Binder variants against a Streptomycetaceae primase/polymerase domain protein

The target is a DNA primase/polymerase bifunctional N-terminal domain-containing protein from Streptomycetaceae.

Target sequence: MDTRPRAPRPTRSPSPHPAVRVSPAGADWLASASPFPRSVLALWADSPRSPLVLPCGTAFDVIGVPALFGRRMLDRLWSAGPGSGPVAAQQGRLLLFAAPGTAQRLPALLRWEEWAEAVPPLLCLGTGDAVTVPAPLPPDETEPTPPSCRWVVAPDVRRPWLPGPDVLLWACVRTARAGLKHTDFLSTGSGC

Starting minibinder sequence: MTEAEQHAYAIAWLRRNGYKMVRPPIVRPMIDDEGRRVLLATAVFRDARGNERPRVFQVSKELP

Computed backbone of the complex, before any changes:
């Protein structure tokens, strides 16, 4: 019967069925990243298919990874790890929403890893940065072009679980290591 | 304040504060917790590795 929530760490696993539509509770959470949450919600009520730029560092940090590597990270997080927080796709990257502070901590931890050189460059967005978040509603069916910004795992609760630097470090390193092992296998031992 | 005036105000503010944007900012009025209207600018900058990175600025204290 603990009091809510100045508890620093959400412990809840992500939903087993990733949502692609932002719920009202998910929109409340996204808006809470802004010092103007009522205005964010009003803008989305008026234009529910418009992406918005929100600050990082308070409700979430964001780790951007190249799309193919990010898909492999996401698969590993769900198959062998604790799952993910919200995930967006944008311009050839996956954007992994993470616990505040992760954008600073993750690259520092990665410098000490044996497989660090196999991890592709990360885009780490924390305090002082901002990110374009996809609109709460998916694109209009009458638009023939694919959206440039969409949810892969949409926020659907008011306080989504967010991976911290330890979880994302594990996922980065394991994914990078598996990619090198696969490449060496396909090279058939010649070393090229 | 018209949308054009808000946009010009935000550009002047950003330039006066030394910011060099990739393209013109998106400018929106916002309402704070006390009901005051403020002006928010979203601007895009290029980092040392060439990535475009948006940032958000409050460029006014109160609008009429």
């Amino acid at each position: 019967m603990d009091t809510r929530p100045r508890a620093p760490r959400p412990t809840r696993s992500p939903s087993p069925h990733p949502a692609v539509r932002v719920s009202p509770a998910g929109a409340d959470w996204l808006a809470s990243a802004s010092p103007f949450p009522r205005s964010v919600l009003a803008l989305w009520a008026d234009s529910p298919r418009s992406p918005l730029v929100l600050p990082c560092g308070t409700a979430f940090d964001v780790i951007g990874v190249p799309a193919l590597f990010g898909r492999r990270m996401l698969d590993r997080l769900w198959s062998a790890g604790p799952g993910s927080g919200p995930v967006a796709a944008q311009q050839g990257r996956l954007l992994l929403f993470a616990a505040p502070g992760t954008a600073q901590r993750l690259p520092a931890l990665l410098r000490w890893e044996e497989w660090a050189e196999a991890v592709p460059p990360l885009l780490c967005l924390g305090t002082g940065d901002a990110v374009t978040v996809p609109a709460p509603l998916p694109p209009d069916e009458t638009e023939p072009t694919p959206p440039s910004c969409r949810w892969v795992v949409a926020p659907d609760v008011r306080r989504p679980w967010l991976p911290g630097p330890d979880v994302l470090l594990w996922a980065c390193v394991r994914t990078a290591r598996a990619g090198l092992k696969h490449t060496d296998f396909l090279s058939t031992g010649s070393g090229c | 304040m018209t949308e054009a005036e808000q946009h010009a105000y935000a550009i002047a503010w950003l330039r006066r504060n030394g910011y060099k944007m990739v393209r013109p900012p998106i400018v929106r009025p916002m309402i704070d917790d006390e009901g005051r209207r403020v002006l928010l600018a979203t601007a895009v900058f290029r980092d040392a590795r060439g990535n475009e990175r948006p940032r958000v600025f409050q460029v006014s204290k109160e609008l009429p």

All structures and outcomes here are computed predictions, and none has been confirmed by experiment.

1. Would I regret ordering the binder with the swap R49L? Result: Not really; predicted binding is about the same. The binder's R49 sits in a loop and only grazes target P121 and L122, while leucine makes no lasting contact there. The arginine's light touch appears to contribute little. The starting sequence remains the working design.

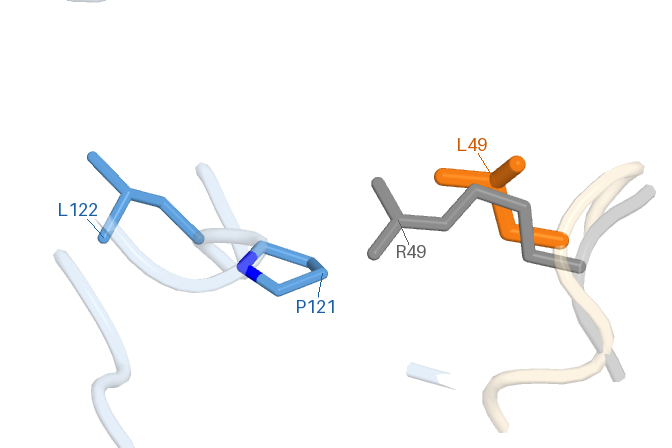
R49L beside target P121 and L122, with the old side chain in gray, the new one in orange and target residues in blue. In every panel, a dashed line is a polar contact in that particular model; the text goes by what most predictions agree on, which may be fewer bonds.

2. Tighter or looser binding after G35D? Result: Tighter, in the prediction. Glycine 35, on the binder's second strand, has no steady contact with the target. Aspartate forms a salt bridge with target R38, and binder D32 gains a backbone hydrogen bond to the same arginine. Pairing a negative side chain with this positive one probably helps secure that end of the interface. G35D enters the working design.

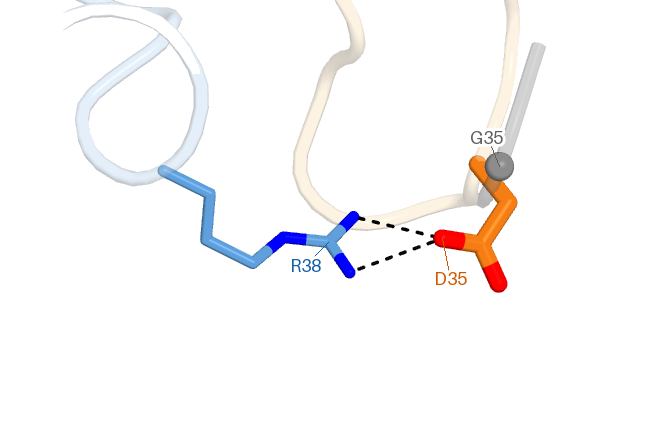
G35D shown with target R38.

3. What do I31E and D35L together do to binding? Result: Predicted binding becomes much weaker. In the working design, I31 on the first strand makes a backbone hydrogen bond to target S39, and D35 pairs with target R38. The variant cannot be placed reliably on the target, so its contacts are unknown. Leucine cannot form the salt bridge, but this design does not separate that loss from the effect of the glutamate. Neither swap is kept.

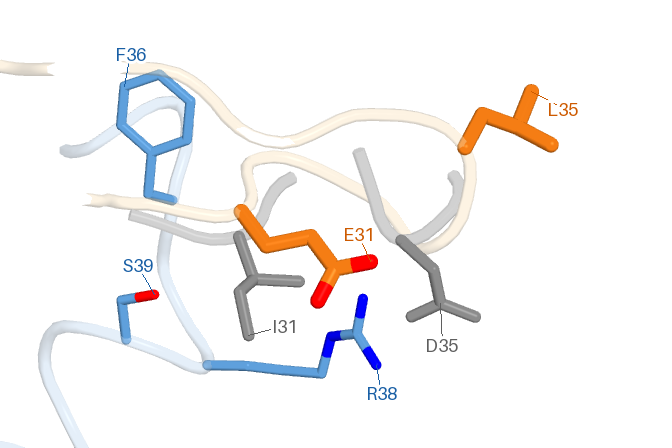
I31E and D35L laid onto the earlier design's pose, near target F36, R38 and S39.

4. Would ordering D33A with P54M be a cause for regret? Result: No, binding is predicted to improve. Binder loop residue D33 brushes target P37 and R38, and alanine brushes only R38. On the third strand, methionine keeps the proline's packing on target V53 and its backbone-to-backbone hydrogen bond with A130, while also lying against target A130, V131 and T132. Elsewhere, binder R28 stops packing on target L43, and binder N51 loses its hydrogen bond to target R93. The broader packing may outweigh those losses, though removing the aspartate could also matter. Both swaps are carried forward.

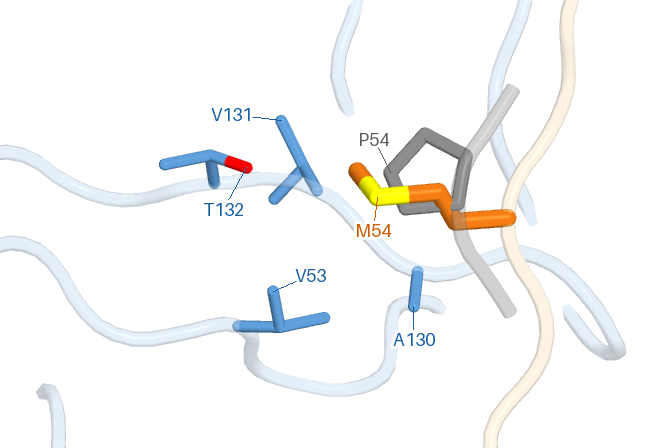
P54M among target V53, A130, V131 and T132.

5. Does T42V tighten or loosen binding? Result: Neither, really, as modelled. Threonine and valine at this second-strand position both rest against target V53. They have nearly the same branched shape, so the threonine hydroxyl seems dispensable. Binder N51 regains its hydrogen bond to target R93, with no clear overall benefit. The working design keeps T42.

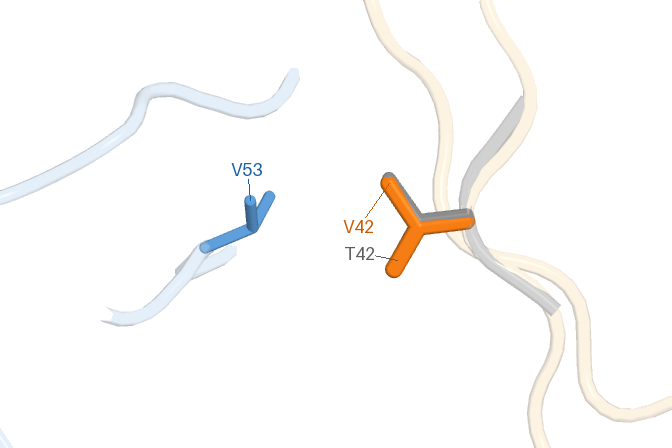
T42V next to target V53.

6. What consequence do R28A and T42K have for binding? Result: It is expected to become far weaker. Before the swaps, binder R28 on the first strand lightly touches target L43 and L52, and binder T42 sits against target V53. Afterward, no dependable bound arrangement emerges. A long, charged lysine plausibly suits the nonpolar valine poorly, but trimming R28 may share the blame. Both swaps are dropped.

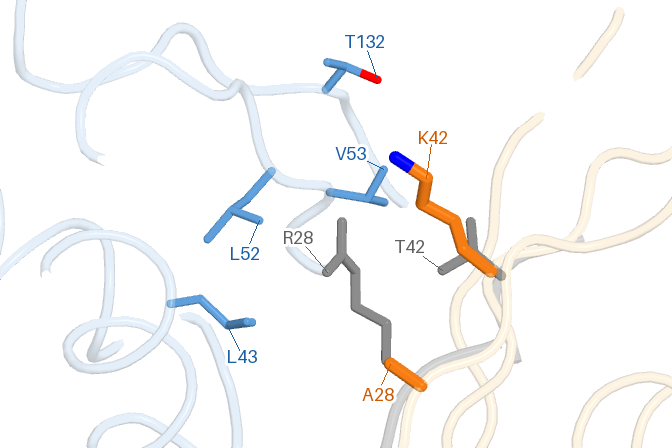
T42K and R28A laid onto the earlier design's pose, with target L43, L52, V53 and T132.

7. Would I regret a design carrying A4E, R53Y and M54A? Result: Probably; predicted binding gets much worse. Position 4, in the binder's helix, has no steady target contact with either side chain. On the third strand, binder R53 originally hydrogen-bonds to the backbone of target C124 and forms a salt bridge with D129, while binder M54 covers the patch around target A130. The variant docks differently, with its Y53 against target W161 and its A54 against target V157. Losing the arginine's polar anchoring could explain the move, although no swap is tested alone. The working design is unchanged.

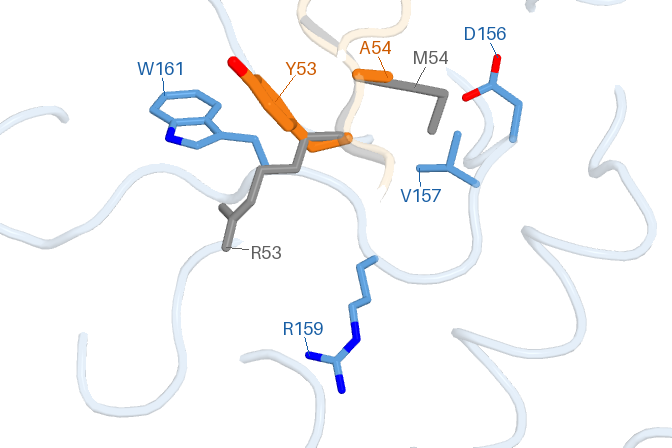
M54A and R53Y with the old binder laid onto the new pose, near target D156, V157, R159 and W161.

8. Is binding tighter or looser with M30T? Result: Much looser, by the prediction. Methionine on the binder's first strand spans target F36, S39 and L43, whereas threonine reaches only F36. Binder A33 gains a backbone hydrogen bond to target R38, which does not make up the difference. This surface seems to need a long, flexible, nonpolar side chain that can reach from the loop phenylalanine to the adjoining helix. M30 stays.

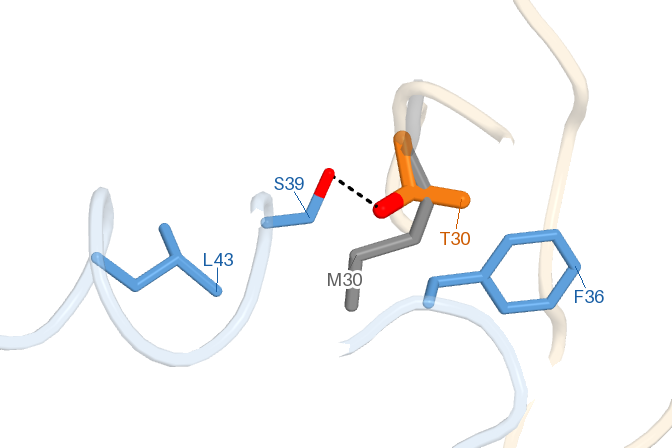
M30T alongside target F36, S39 and L43.

9. How does V56I affect binding to the target? Result: Computed binding becomes stronger. Valine on the binder's third strand only skims target V53 and A130. Isoleucine, one carbon larger, nestles against target V53, L54, P55 and A130, and binder R28 recovers its packing on target L43. The extra carbon probably fills a nonpolar gap while preserving the branched shape that suits a strand. V56I joins the working design.

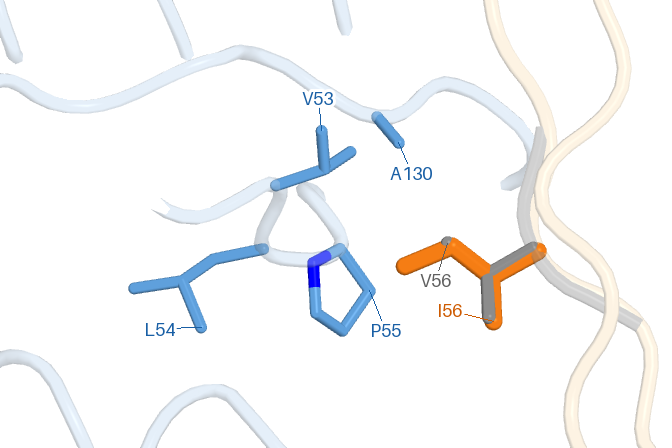
V56I with target V53, L54, P55 and A130.

10. Are D32P, L40S and M54L a set I'd regret ordering? Result: Probably; binding is predicted to be far worse. In the working design, D32 on the first strand and L40 on the second both lean on target F36, and D32 makes a backbone hydrogen bond to target R38. Binder M54 contacts target V53 and A130 through T132. The variant has no trustworthy placement to compare with this. Proline may distort the strand, and serine offers less nonpolar surface, but the damage cannot be assigned to any one swap. None is retained.

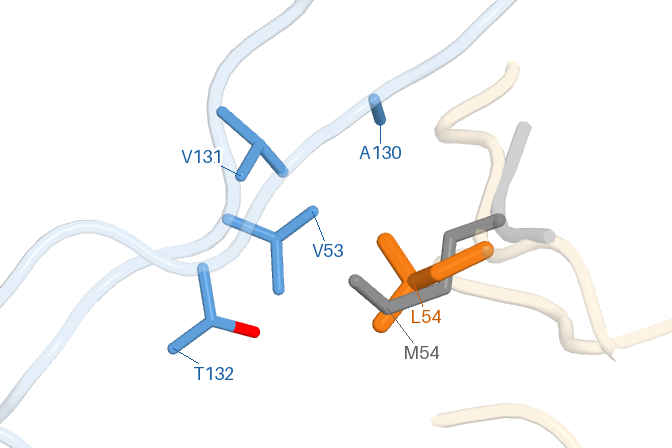
M54L laid onto the earlier design's pose, beside target V53, A130, V131 and T132.

11. Tighter or looser after L40V, V44W and M54A? Result: Tighter, as computed. On the binder's second strand, V40 keeps the leucine's contact with target F36, and W44 just reaches target V53, where valine had no steady contact. Binder A54 gives up the methionine's packing on target V53, V131 and T132, but retains both the packing and the backbone hydrogen bond with A130. These contacts do not readily explain the gain, though they suggest that the methionine's wider reach is unnecessary in this combination. All three swaps pass into the working design.

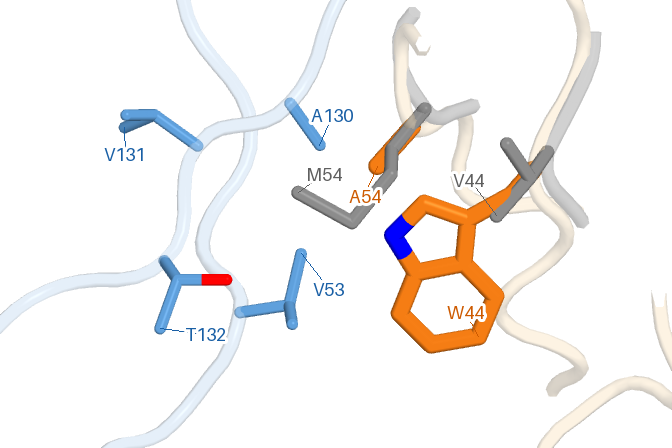
M54A and V44W near target V53, A130, V131 and T132.

12. What happens to binding with I31E alone? Result: Very little; predicted binding is about unchanged. Both isoleucine and glutamate make the backbone hydrogen bond to target S39, an interaction that need not depend on the side chain. This points toward D35L, or the pairing of the two swaps, as the trouble in design 3, although the surrounding sequence has since changed. The working design keeps I31.

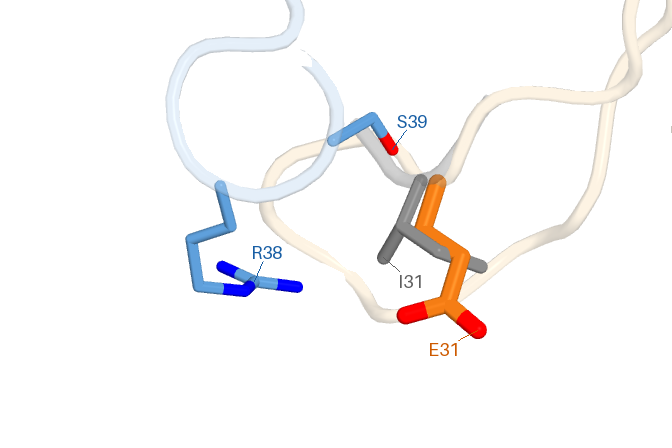
I31E beside target R38 and S39.

13. Would I be sorry to have ordered A54W? Result: Probably; modelled binding gets worse. Tryptophan preserves the alanine's packing and backbone hydrogen bond with target A130, and adds packing on target V53 and a hydrogen bond to T132. The contacts alone therefore do not account for the decline. A bulky, rigid ring may be harder to accommodate here than alanine or flexible methionine. A54 stays.

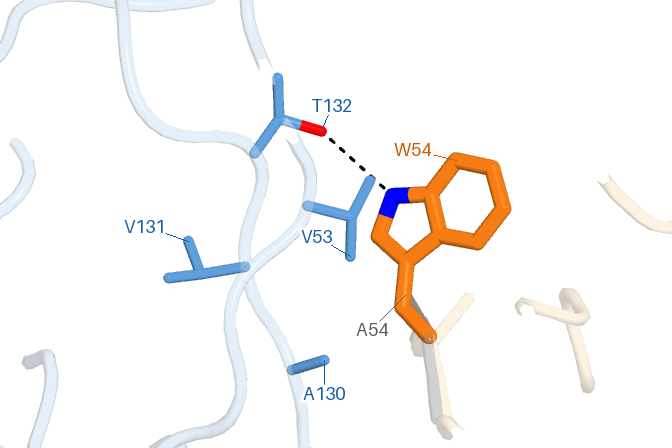
A54W among target V53, A130, V131 and T132.

14. Does binding tighten or loosen with T42L? Result: It is predicted to loosen greatly. Leucine still rests on target V53, as threonine does, but binder M30 loses its packing on target L43 and binder D32 loses its backbone hydrogen bond to target R38. The larger side chain may wedge the surfaces apart. A size limit would also fit the tolerance of valine and the poor showing of the design containing lysine here. T42 is retained.

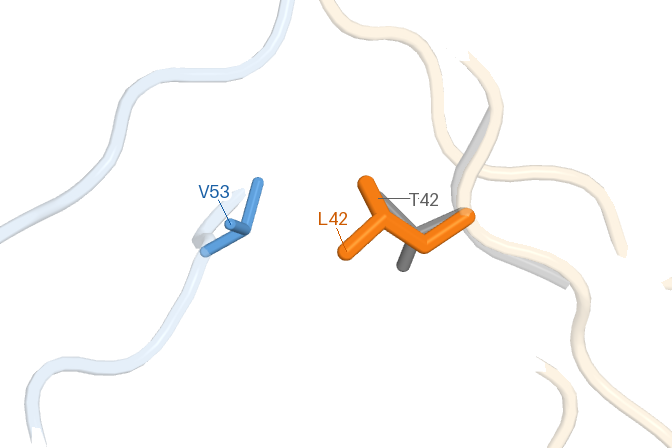
T42L next to target V53.

15. What consequence does R49N have for binding? Result: Essentially none is predicted. The binder loop's faint contact with target P121 and L122 disappears, and asparagine finds no steady partner. As with leucine in design 1, removing the arginine makes little difference, which suggests that this position is peripheral. The working design keeps R49.

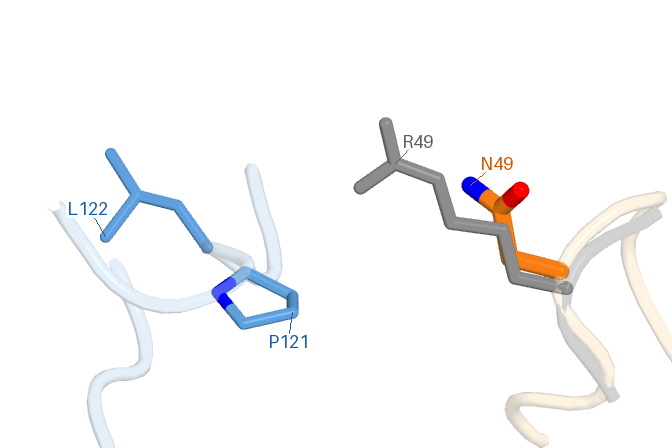
R49N near target P121 and L122.

16. Would I regret ordering V38A, R53H and I56R together? Result: Probably; expected binding is much worse. In the working design, V38 on the second strand lies against target F36. Binder R53 bonds to the backbone of target C124, rests on L125 and pairs with D129, while binder I56 fills the patch around target P55. No reliable pose is found for the variant. Alanine offers less packing, histidine lacks the arginine's reach and dependable charge, and R56 brings charge to a nonpolar surface, so any of them could contribute. All are discarded.

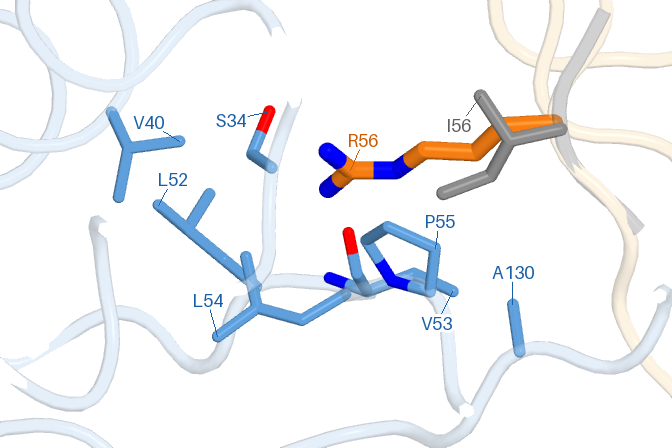
I56R laid onto the earlier design's pose, with target residues including V53, L54, P55 and A130.

17. Tighter or looser binding with R49M and Q58F? Result: Looser, according to the prediction. In the binder's loop, methionine grazes only target P121, whereas arginine brushes both target P121 and L122. On the third strand, Q58 scarcely reaches target F36, while phenylalanine packs against it, so the contacts leave the loss unexplained. The tolerance of other swaps at position 49 casts suspicion on Q58F, but it is not tested alone. Neither swap is adopted.

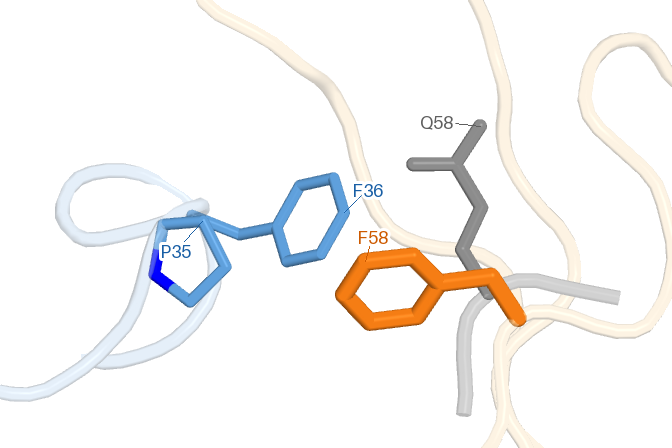
Q58F beside target P35 and F36.

The best design overall is design 11, which is predicted to bind far better than the start. It differs from the starting binder by D33A, G35D, L40V, V44W, P54A and V56I.

Final sequence: MTEAEQHAYAIAWLRRNGYKMVRPPIVRPMIDAEDRRVLVATAWFRDARGNERARIFQVSKELP

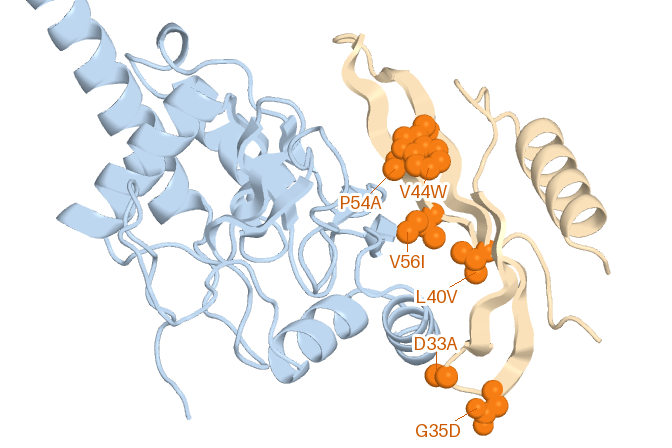
The whole final complex, with the target in pale blue, the binder in pale orange and side chains that differ from the start as orange spheres.

What does this target want from a binder? The predictions favor well-fitted packing on two largely nonpolar patches. Around target F36 and L43, they favor a long methionine at binder position 30, accompanied by binder R28, D32, V38 and V40. Around target V53 and A130, they favor isoleucine at binder position 56 and a small branched residue, threonine or valine, at 42. Binder position 54 supplies a backbone hydrogen bond to target A130, and alanine is enough there in the final combination.

The predictions also favor complementary charges flanking this packing: aspartate at binder position 35 for target R38, and arginine at 53 for target D129, although that arginine is only ever replaced alongside other swaps. Hydrogen bonds from binder I31, N51 and R55 to target S39, R93 and G128, respectively, complete the modelled interface. Binder positions 31 and 49 tolerate the single swaps tried.

The predictions argue against shortening binder M30 to threonine, enlarging position 42 or putting tryptophan at 54. With less certainty, because the swaps come in groups, they also disfavor proline at 32, leucine at 35, serine at 40, positive charge at 42 or 56, and phenylalanine at 58. Added contacts do not by themselves improve predicted binding, and the fit of each side chain appears to matter more.